Student: The target is TsaE, a tRNA threonylcarbamoyladenosine biosynthesis protein from Bacteroidota. The site mixes acidic side chains with methionine, tyrosine and leucine. How can a binder satisfy those charges while covering the greasy surface between them?

Target sequence: MMLKASSLAELDEIAKRIIDCSKEKKVILFYGEMGAGKTTLIKIICKLLKVEDLTSSPTFSLVNEYYSPLLEESVYHFDFYRVDEEEEAMDMGVEDYFYSDSYCLVEWPEKIPNLLPESYVTVRVEQKAEERIYTIQ

Starting minibinder: SEEEARRFLRDLFRDYGLDPEAERRIMEDLARGEFDAKRFMRQLYYYIMKAAERIDPEDLREIRQRIHDFQLELRREAARR

Here is the predicted structure of the unmutated complex.
Amino acid sequence: MMLKASSLAELDEIAKRIIDCSKEKKVILFYGEMGAGKTTLIKIICKLLKVEDLTSSPTFSLVNEYYSPLLEESVYHFDFYRVDEEEEAMDMGVEDYFYSDSYCLVEWPEKIPNLLPESYVTVRVEQKAEERIYTIQ
Amino acid sequence: SEEEARRFLRDLFRDYGLDPEAERRIMEDLARGEFDAKRFMRQLYYYIMKAAERIDPEDLREIRQRIHDFQLELRREAARR
Repeated sequence: MMLKASSLAELDEIAKRIIDCSKEKKVILFYGEMGAGKTTLIKIICKLLKVEDLTSSPTFSLVNEYYSPLLEESVYHFDFYRVDEEEEAMDMGVEDYFYSDSYCLVEWPEKIPNLLPESYVTVRVEQKAEERIYTIQ
Repeated sequence: SEEEARRFLRDLFRDYGLDPEAERRIMEDLARGEFDAKRFMRQLYYYIMKAAERIDPEDLREIRQRIHDFQLELRREAARR
């Protein structure tokens, strides 16, 4: 499905739709160019899930772990931008997280194509003129 | 198949001395209803996530590679049917 937003208020509705579409497939892959708005959308999703930061000392980590009192479970945010080899992600145990039944919000999934689970939700973010296009599949 | 999953689980746990109680619980779940490859893999990855700190790092890397390879094999089987 394709959704459009040109304001932050409209982004909340897109984030709600993404959450609704992902209840059965909690691994969500975010595609789009640098600066397209993927991280902003992820932050809004995390806010809607009422997450709290469990990590107090981030140091070049590929994964940030949050806790959602609303869901009573962890929410994980991955950013593979700096990954050169898929093996780095396999060695940190990314597949453990993908099969955990917790939300996994993944930036730069094209860096780990062979480690992706069998099923997931895809969110593609594109900037067109004064609006952003969100394709959810 | 269920038989392949049972064999894989038994061999993996034997080869690395993993917790026999966890093996038993996963085996019991395999006996419930029709084989669910996704559920089997989820239980296995969950065990590894919880046990990772107690496993030698070199063994853990090998274990994760074997699980990854088996998971791909199950996917290929499902795609053929």

Tutor: The starting design uses its third and fourth helices. The third faces target E95, D96, Y97, Y99 and D101, while the fourth runs from target M90 and D91 to the loop at L116 to E118. All structures and effects here are predicted, with no measurements behind them.

Student: Does R42L/Y45L/M49K/R75Q in the binder raise, lower or preserve binding?

Tutor: It is predicted to lower it sharply. Binder R42 lies against target D101, Y45 against E95, D96 and Y99, and M49 against D96 and Y97, while R75 hydrogen-bonds to the L116 backbone. The variant has no reliable placement, and no single substitution can be blamed.

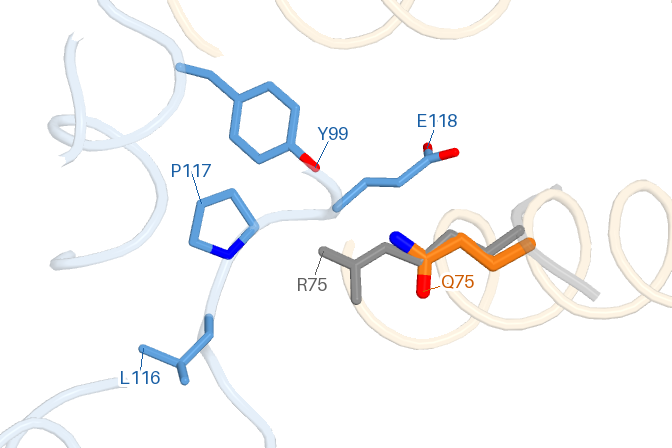
R75Q near target Y99 and L116 to E118, overlaid on the earlier pose, with the old side chain gray, the new orange and target residues blue. Dashes in these pictures mark polar contacts in a single prediction; the text goes by what most predictions agree on, which may be fewer bonds.

Student: Would swapping the running best for R61Y/R64H/H68F/R75K improve predicted binding?

Tutor: No, a large setback. Binder R61 and R64 form salt bridges with target D91 and D96 respectively, and H68 hydrogen-bonds to E95. The variant's position is uncertain, plausibly because so much charge pairing and hydrogen bonding is disturbed at once.

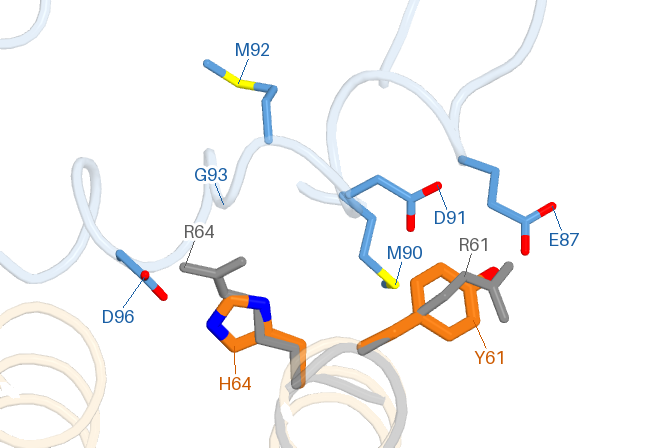
R64H and R61Y near target D91, G93 and D96, overlaid on the earlier pose.

Student: Does R75H alone leave binding intact?

Tutor: No, predicted binding is badly impaired, with no dependable pose. Arginine reaches the target's L116 backbone and rests on P117 and E118. Histidine is shorter and mostly neutral, so it probably cannot do the same.

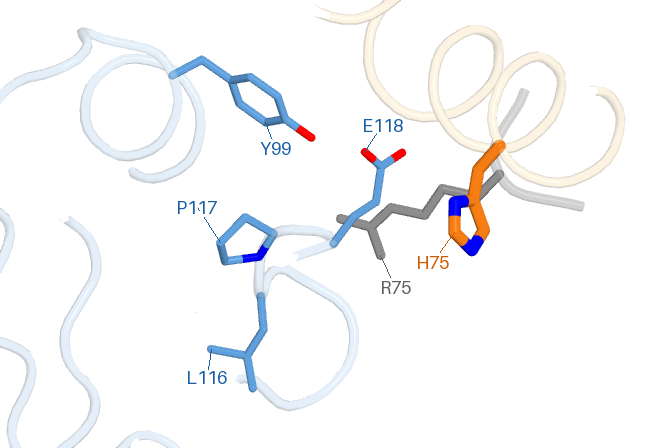
R75H beside target Y99, L116, P117 and E118.

Student: Which way does Y45V/I48A/R64Q/Q71W move binding?

Tutor: Far downward, by prediction. Binder Y45 loses its ring and R64 its charge, both beside target D96, which I48 only grazes. Tryptophan also replaces Q71, a hydrogen-bond partner of target E95. Without a settled pose, these effects cannot be separated.

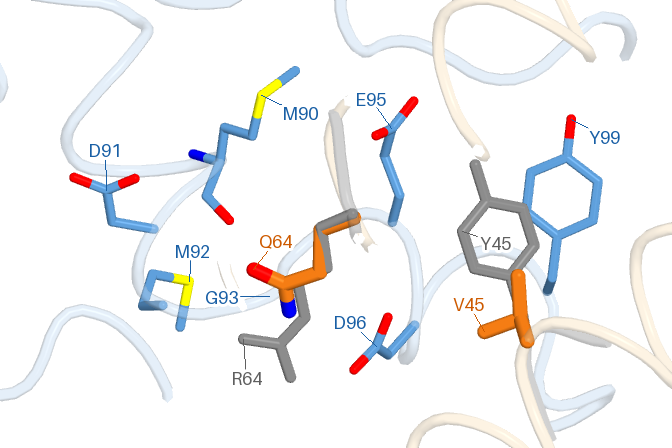
R64Q and Y45V near target D91, E95, D96 and Y99, overlaid on the earlier pose.

Student: Would M41F/R42W/Q65I/Q71R improve on the running best?

Tutor: No, it is a predicted setback. Large aromatics replace binder M41 and R42, which touch target Y99 and D101, while Q65 near M90 and Q71 at E95 change too. Crowding is one possibility, but the variant is too uncertainly placed to tell.

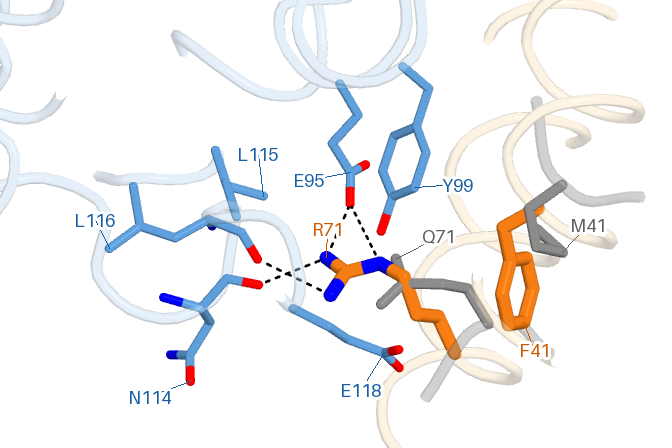
Q71R and M41F near target E95, Y99 and L115.

Student: Does binding survive Y45R/R64A?

Tutor: No, it is expected to suffer greatly, and no clear pose emerges. Alanine cannot reproduce binder R64's salt bridge to target D96 or its hydrogen bond to the D91 backbone. Putting an arginine in place of the nearby Y45 ring evidently does not compensate.

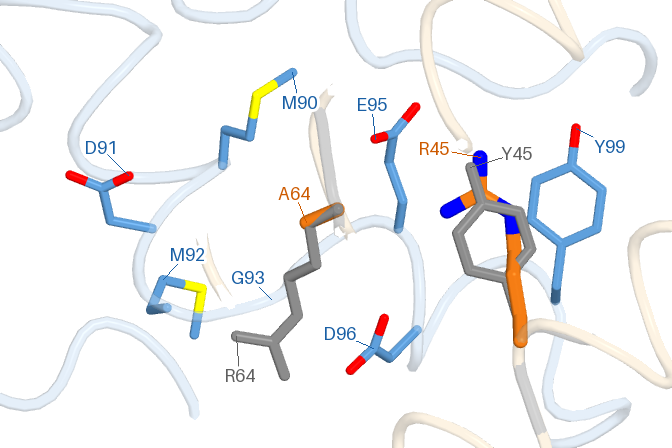
Y45R and R64A near target D91, E95, D96 and Y99, overlaid on the earlier pose.

Student: What does S1G/M41S/R42K/Q65R do to binding?

Tutor: It raises predicted binding and becomes the running best. Binder K42 makes a salt bridge with target D101, which R42 merely touched, and also reaches Y99. S41 keeps the Y99 contact, R65 rests on M90 where glutamine only brushed it, and position 1 has no lasting contact. Elsewhere, binder R61 settles against target D91 and Q71 loses its hydrogen bond to E95. The new charge pair may help, but the credit belongs to the group.

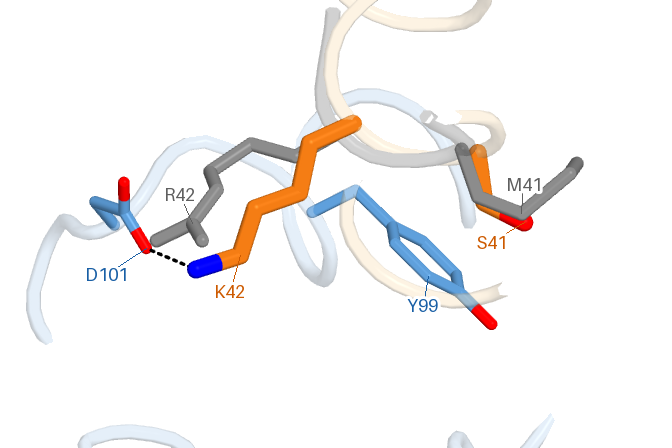
R42K and M41S beside target Y99 and D101.

Student: Would adding H68Y to that design be an improvement?

Tutor: No, a major predicted setback. Binder H68 lies against target M90 and E95 and hydrogen-bonds to the latter. The tyrosine variant finds no convincing pose, which suggests that its longer side chain fits this spot poorly.

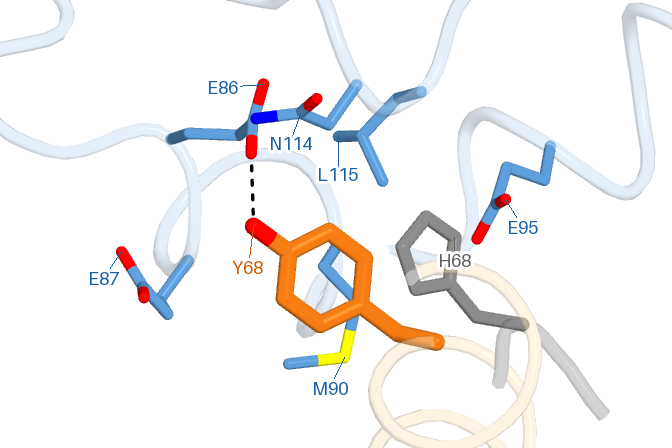
H68Y among target M90, E95, N114 and L115.

Student: Does Y45L/H68Y leave binding intact?

Tutor: No, the modelled loss is again severe, and the placement unreliable. Leucine removes the binder ring that covers target E95, D96 and Y99. Since H68Y is so damaging alone, we learn only that Y45L does not rescue it.

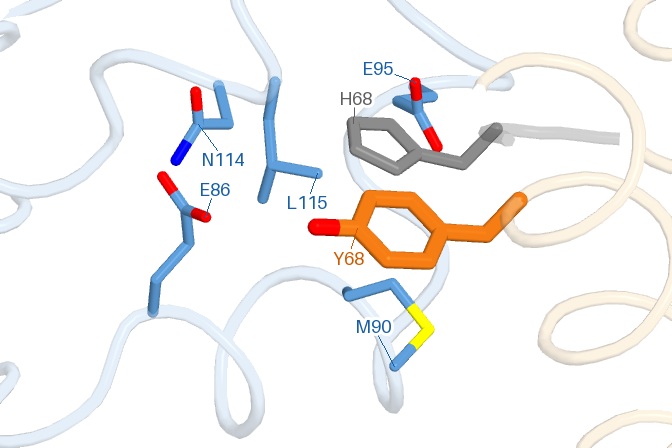
H68Y in the double variant, near target M90, E95 and L115.

Student: Does E53G raise, lower or preserve binding?

Tutor: It roughly preserves predicted binding, and the running best stays unchanged. Neither residue at this third-helix position keeps in touch with the target. Binder R65 loses its contact with target M90, apparently at little cost.

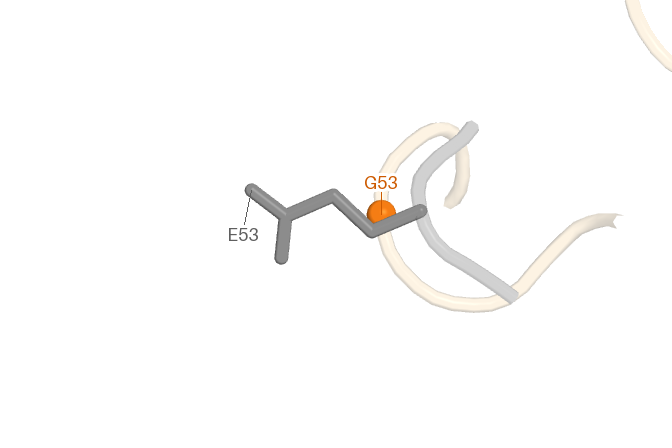
E53G, with no target residue close enough to draw.

Student: Would R64D/R75K serve better than the running best?

Tutor: No, it is predicted to be far worse, with no trustworthy pose. Aspartate at binder 64 would face target D96 with like charge. Lysine at 75 stays positive, but may not match arginine's hold on both the L116 backbone and E118, by now a salt-bridge partner. Either substitution could be responsible.

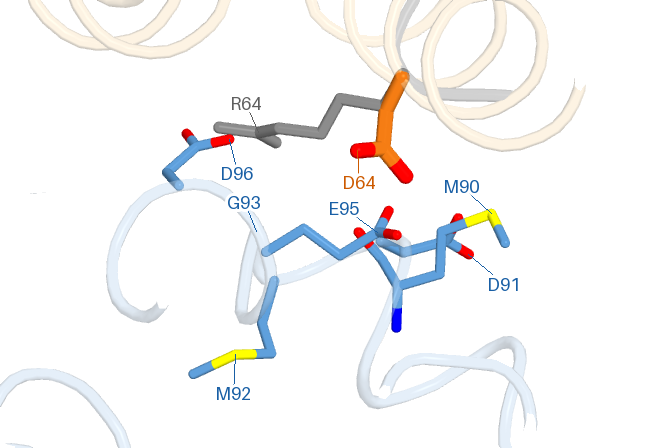
R64D near target D91, G93 and D96, overlaid on the earlier pose.

Student: Is binding intact after M49H?

Tutor: Yes, and it is predicted to improve, giving a new running best. Histidine keeps methionine's contacts with target D96 and Y97 and adds a hydrogen bond to D96. A ring that can donate a hydrogen bond seems well suited to an acid beside an aromatic. Binder Y45 also gains a hydrogen bond to target E95 and R65 a salt bridge to E87, while K42 leaves Y99.

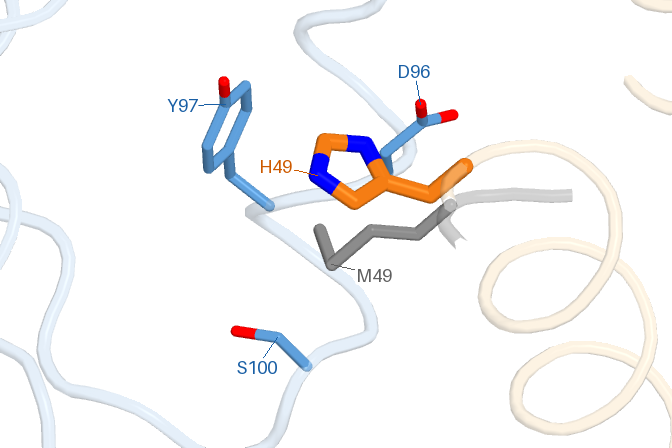
M49H beside target D96, Y97 and S100.

Student: Where does R75E take binding?

Tutor: Steeply down in the prediction, leaving the pose unresolved. Binder R75 here hydrogen-bonds to target Y99 as well as the L116 backbone. Glutamate cannot donate to a backbone carbonyl and would put negative charge near E118. As with histidine, the loss of arginine's long, positive donor probably matters.

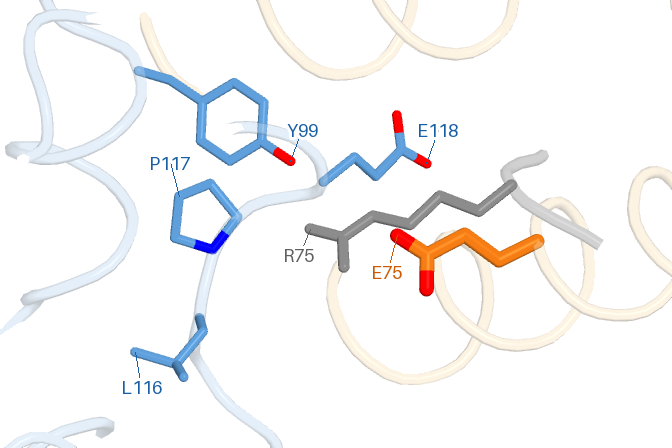
R75E beside target Y99, L116, P117 and E118.

Student: Would switching to K42R/R75E help?

Tutor: No, another large predicted setback with an uncertain pose. Arginine could in principle keep binder K42's pairing with target D101, but R75E alone is enough to explain the result.

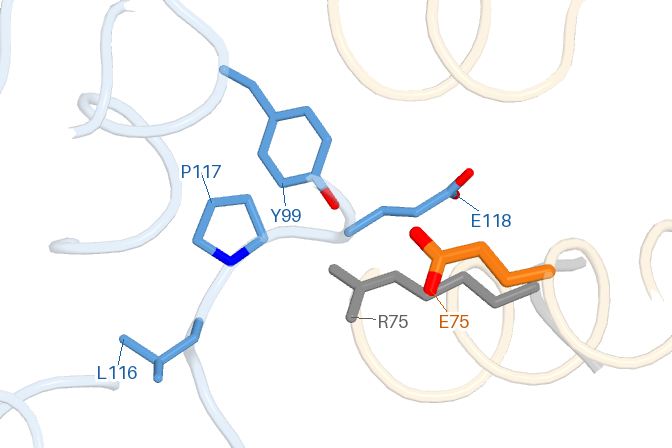
R75E in the double variant near target L116 to E118, overlaid on the earlier pose.

Student: Does K38H/D59R leave binding intact?

Tutor: Yes, and predicted binding improves, so both are carried forward. Binder K38 by now only skims target S119, whereas H38 sits against Y99 and hydrogen-bonds to D101. Position 59 has no stable contact before or after, though trading an acid for a base may help near this acidic surface. Their shares are unknown.

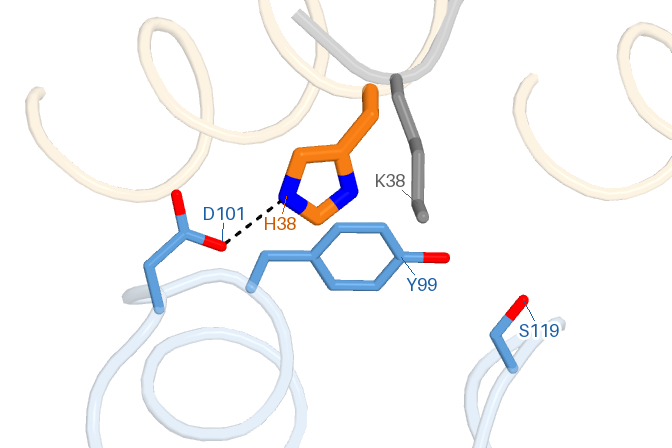
K38H near target Y99, D101 and S119.

Student: Does R65K/Q71K strengthen or weaken binding?

Tutor: It is predicted to weaken it. Binder K71 gains a salt bridge with target E95 and closer contact with Y99, and R75 pairs with E118. However, K65 hardly reaches M90, and H38 loses its hydrogen bond to D101. Those losses may outweigh the new charge pairs.

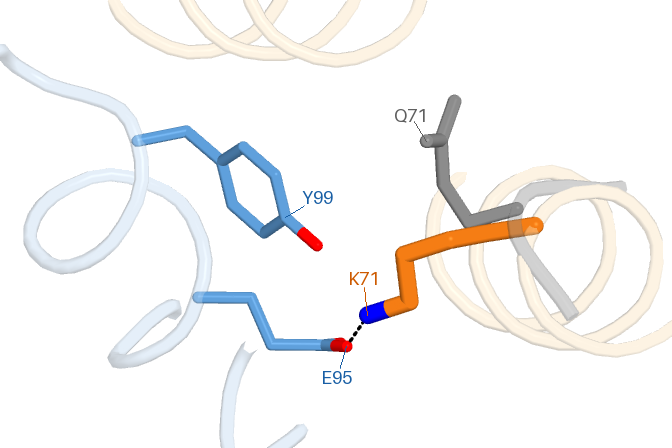
Q71K beside target E95 and Y99.

Student: Would K42R/Y45R/H49R/E58R improve on the running best?

Tutor: No, it is a large predicted setback. Binder R42 keeps the salt bridge with target D101, and R45 adds bridges to E95 and D96. R49 still touches D96 and Y97, with its hydrogen bond now going to the D96 backbone. R58 stays clear of the target, and Q71 moves against Y99. These contacts do not explain the drop, though flexible arginines might fit less snugly than the rings they replace.

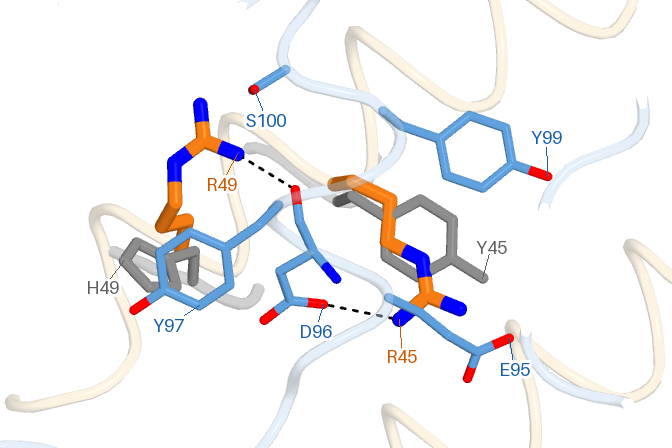
Y45R and H49R near target E95, D96, Y97 and Y99.

Student: Which design comes out on top?

Tutor: The one combining S1G/M41S/R42K/Q65R, M49H and K38H/D59R. Its predicted binding is far better than the start's, and its interface is modelled with confidence.

Final sequence: GEEEARRFLRDLFRDYGLDPEAERRIMEDLARGEFDAHRFSKQLYYYIHKAAERIDPERLREIRRRIHDFQLELRREAARR

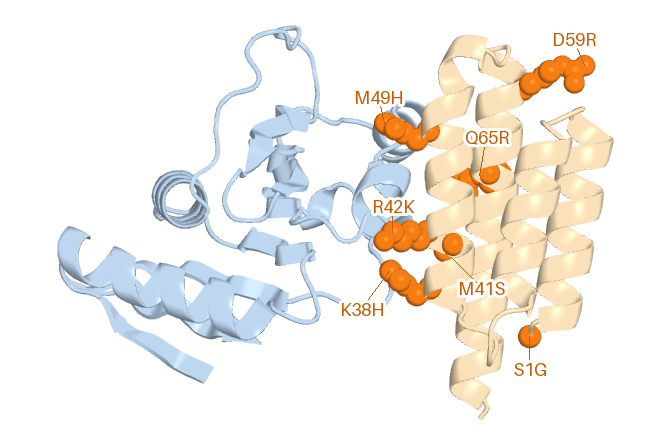
The final complex, with the target pale blue, the binder pale orange and side chains that differ from the start as orange spheres.

Student: So what does this target want from a binder?

Tutor: The predictions favor positive side chains at particular acids, and rings where acids adjoin nonpolar surface. On the binder's fourth helix, that means R61 at target D91, R64 at D96 and the D91 backbone, R65 over M90, H68 among M90, E95 and L115, and R75 at Y99 and the L116 loop. On the third, they favor H38 and K42 at target D101, a small S41 beside Y99, Y45 across E95, D96 and Y99, and H49 at D96 and Y97.

Single substitutions give the firmest support to H49, H68 and R75. Every step replacing Y45 or R64 fares badly too, though always with other substitutions present. The predictions argue against tyrosine at 68, histidine or glutamate at 75, and wholesale replacement of the interface rings with arginine. Even on this acidic site, extra salt bridges do not guarantee better predicted binding.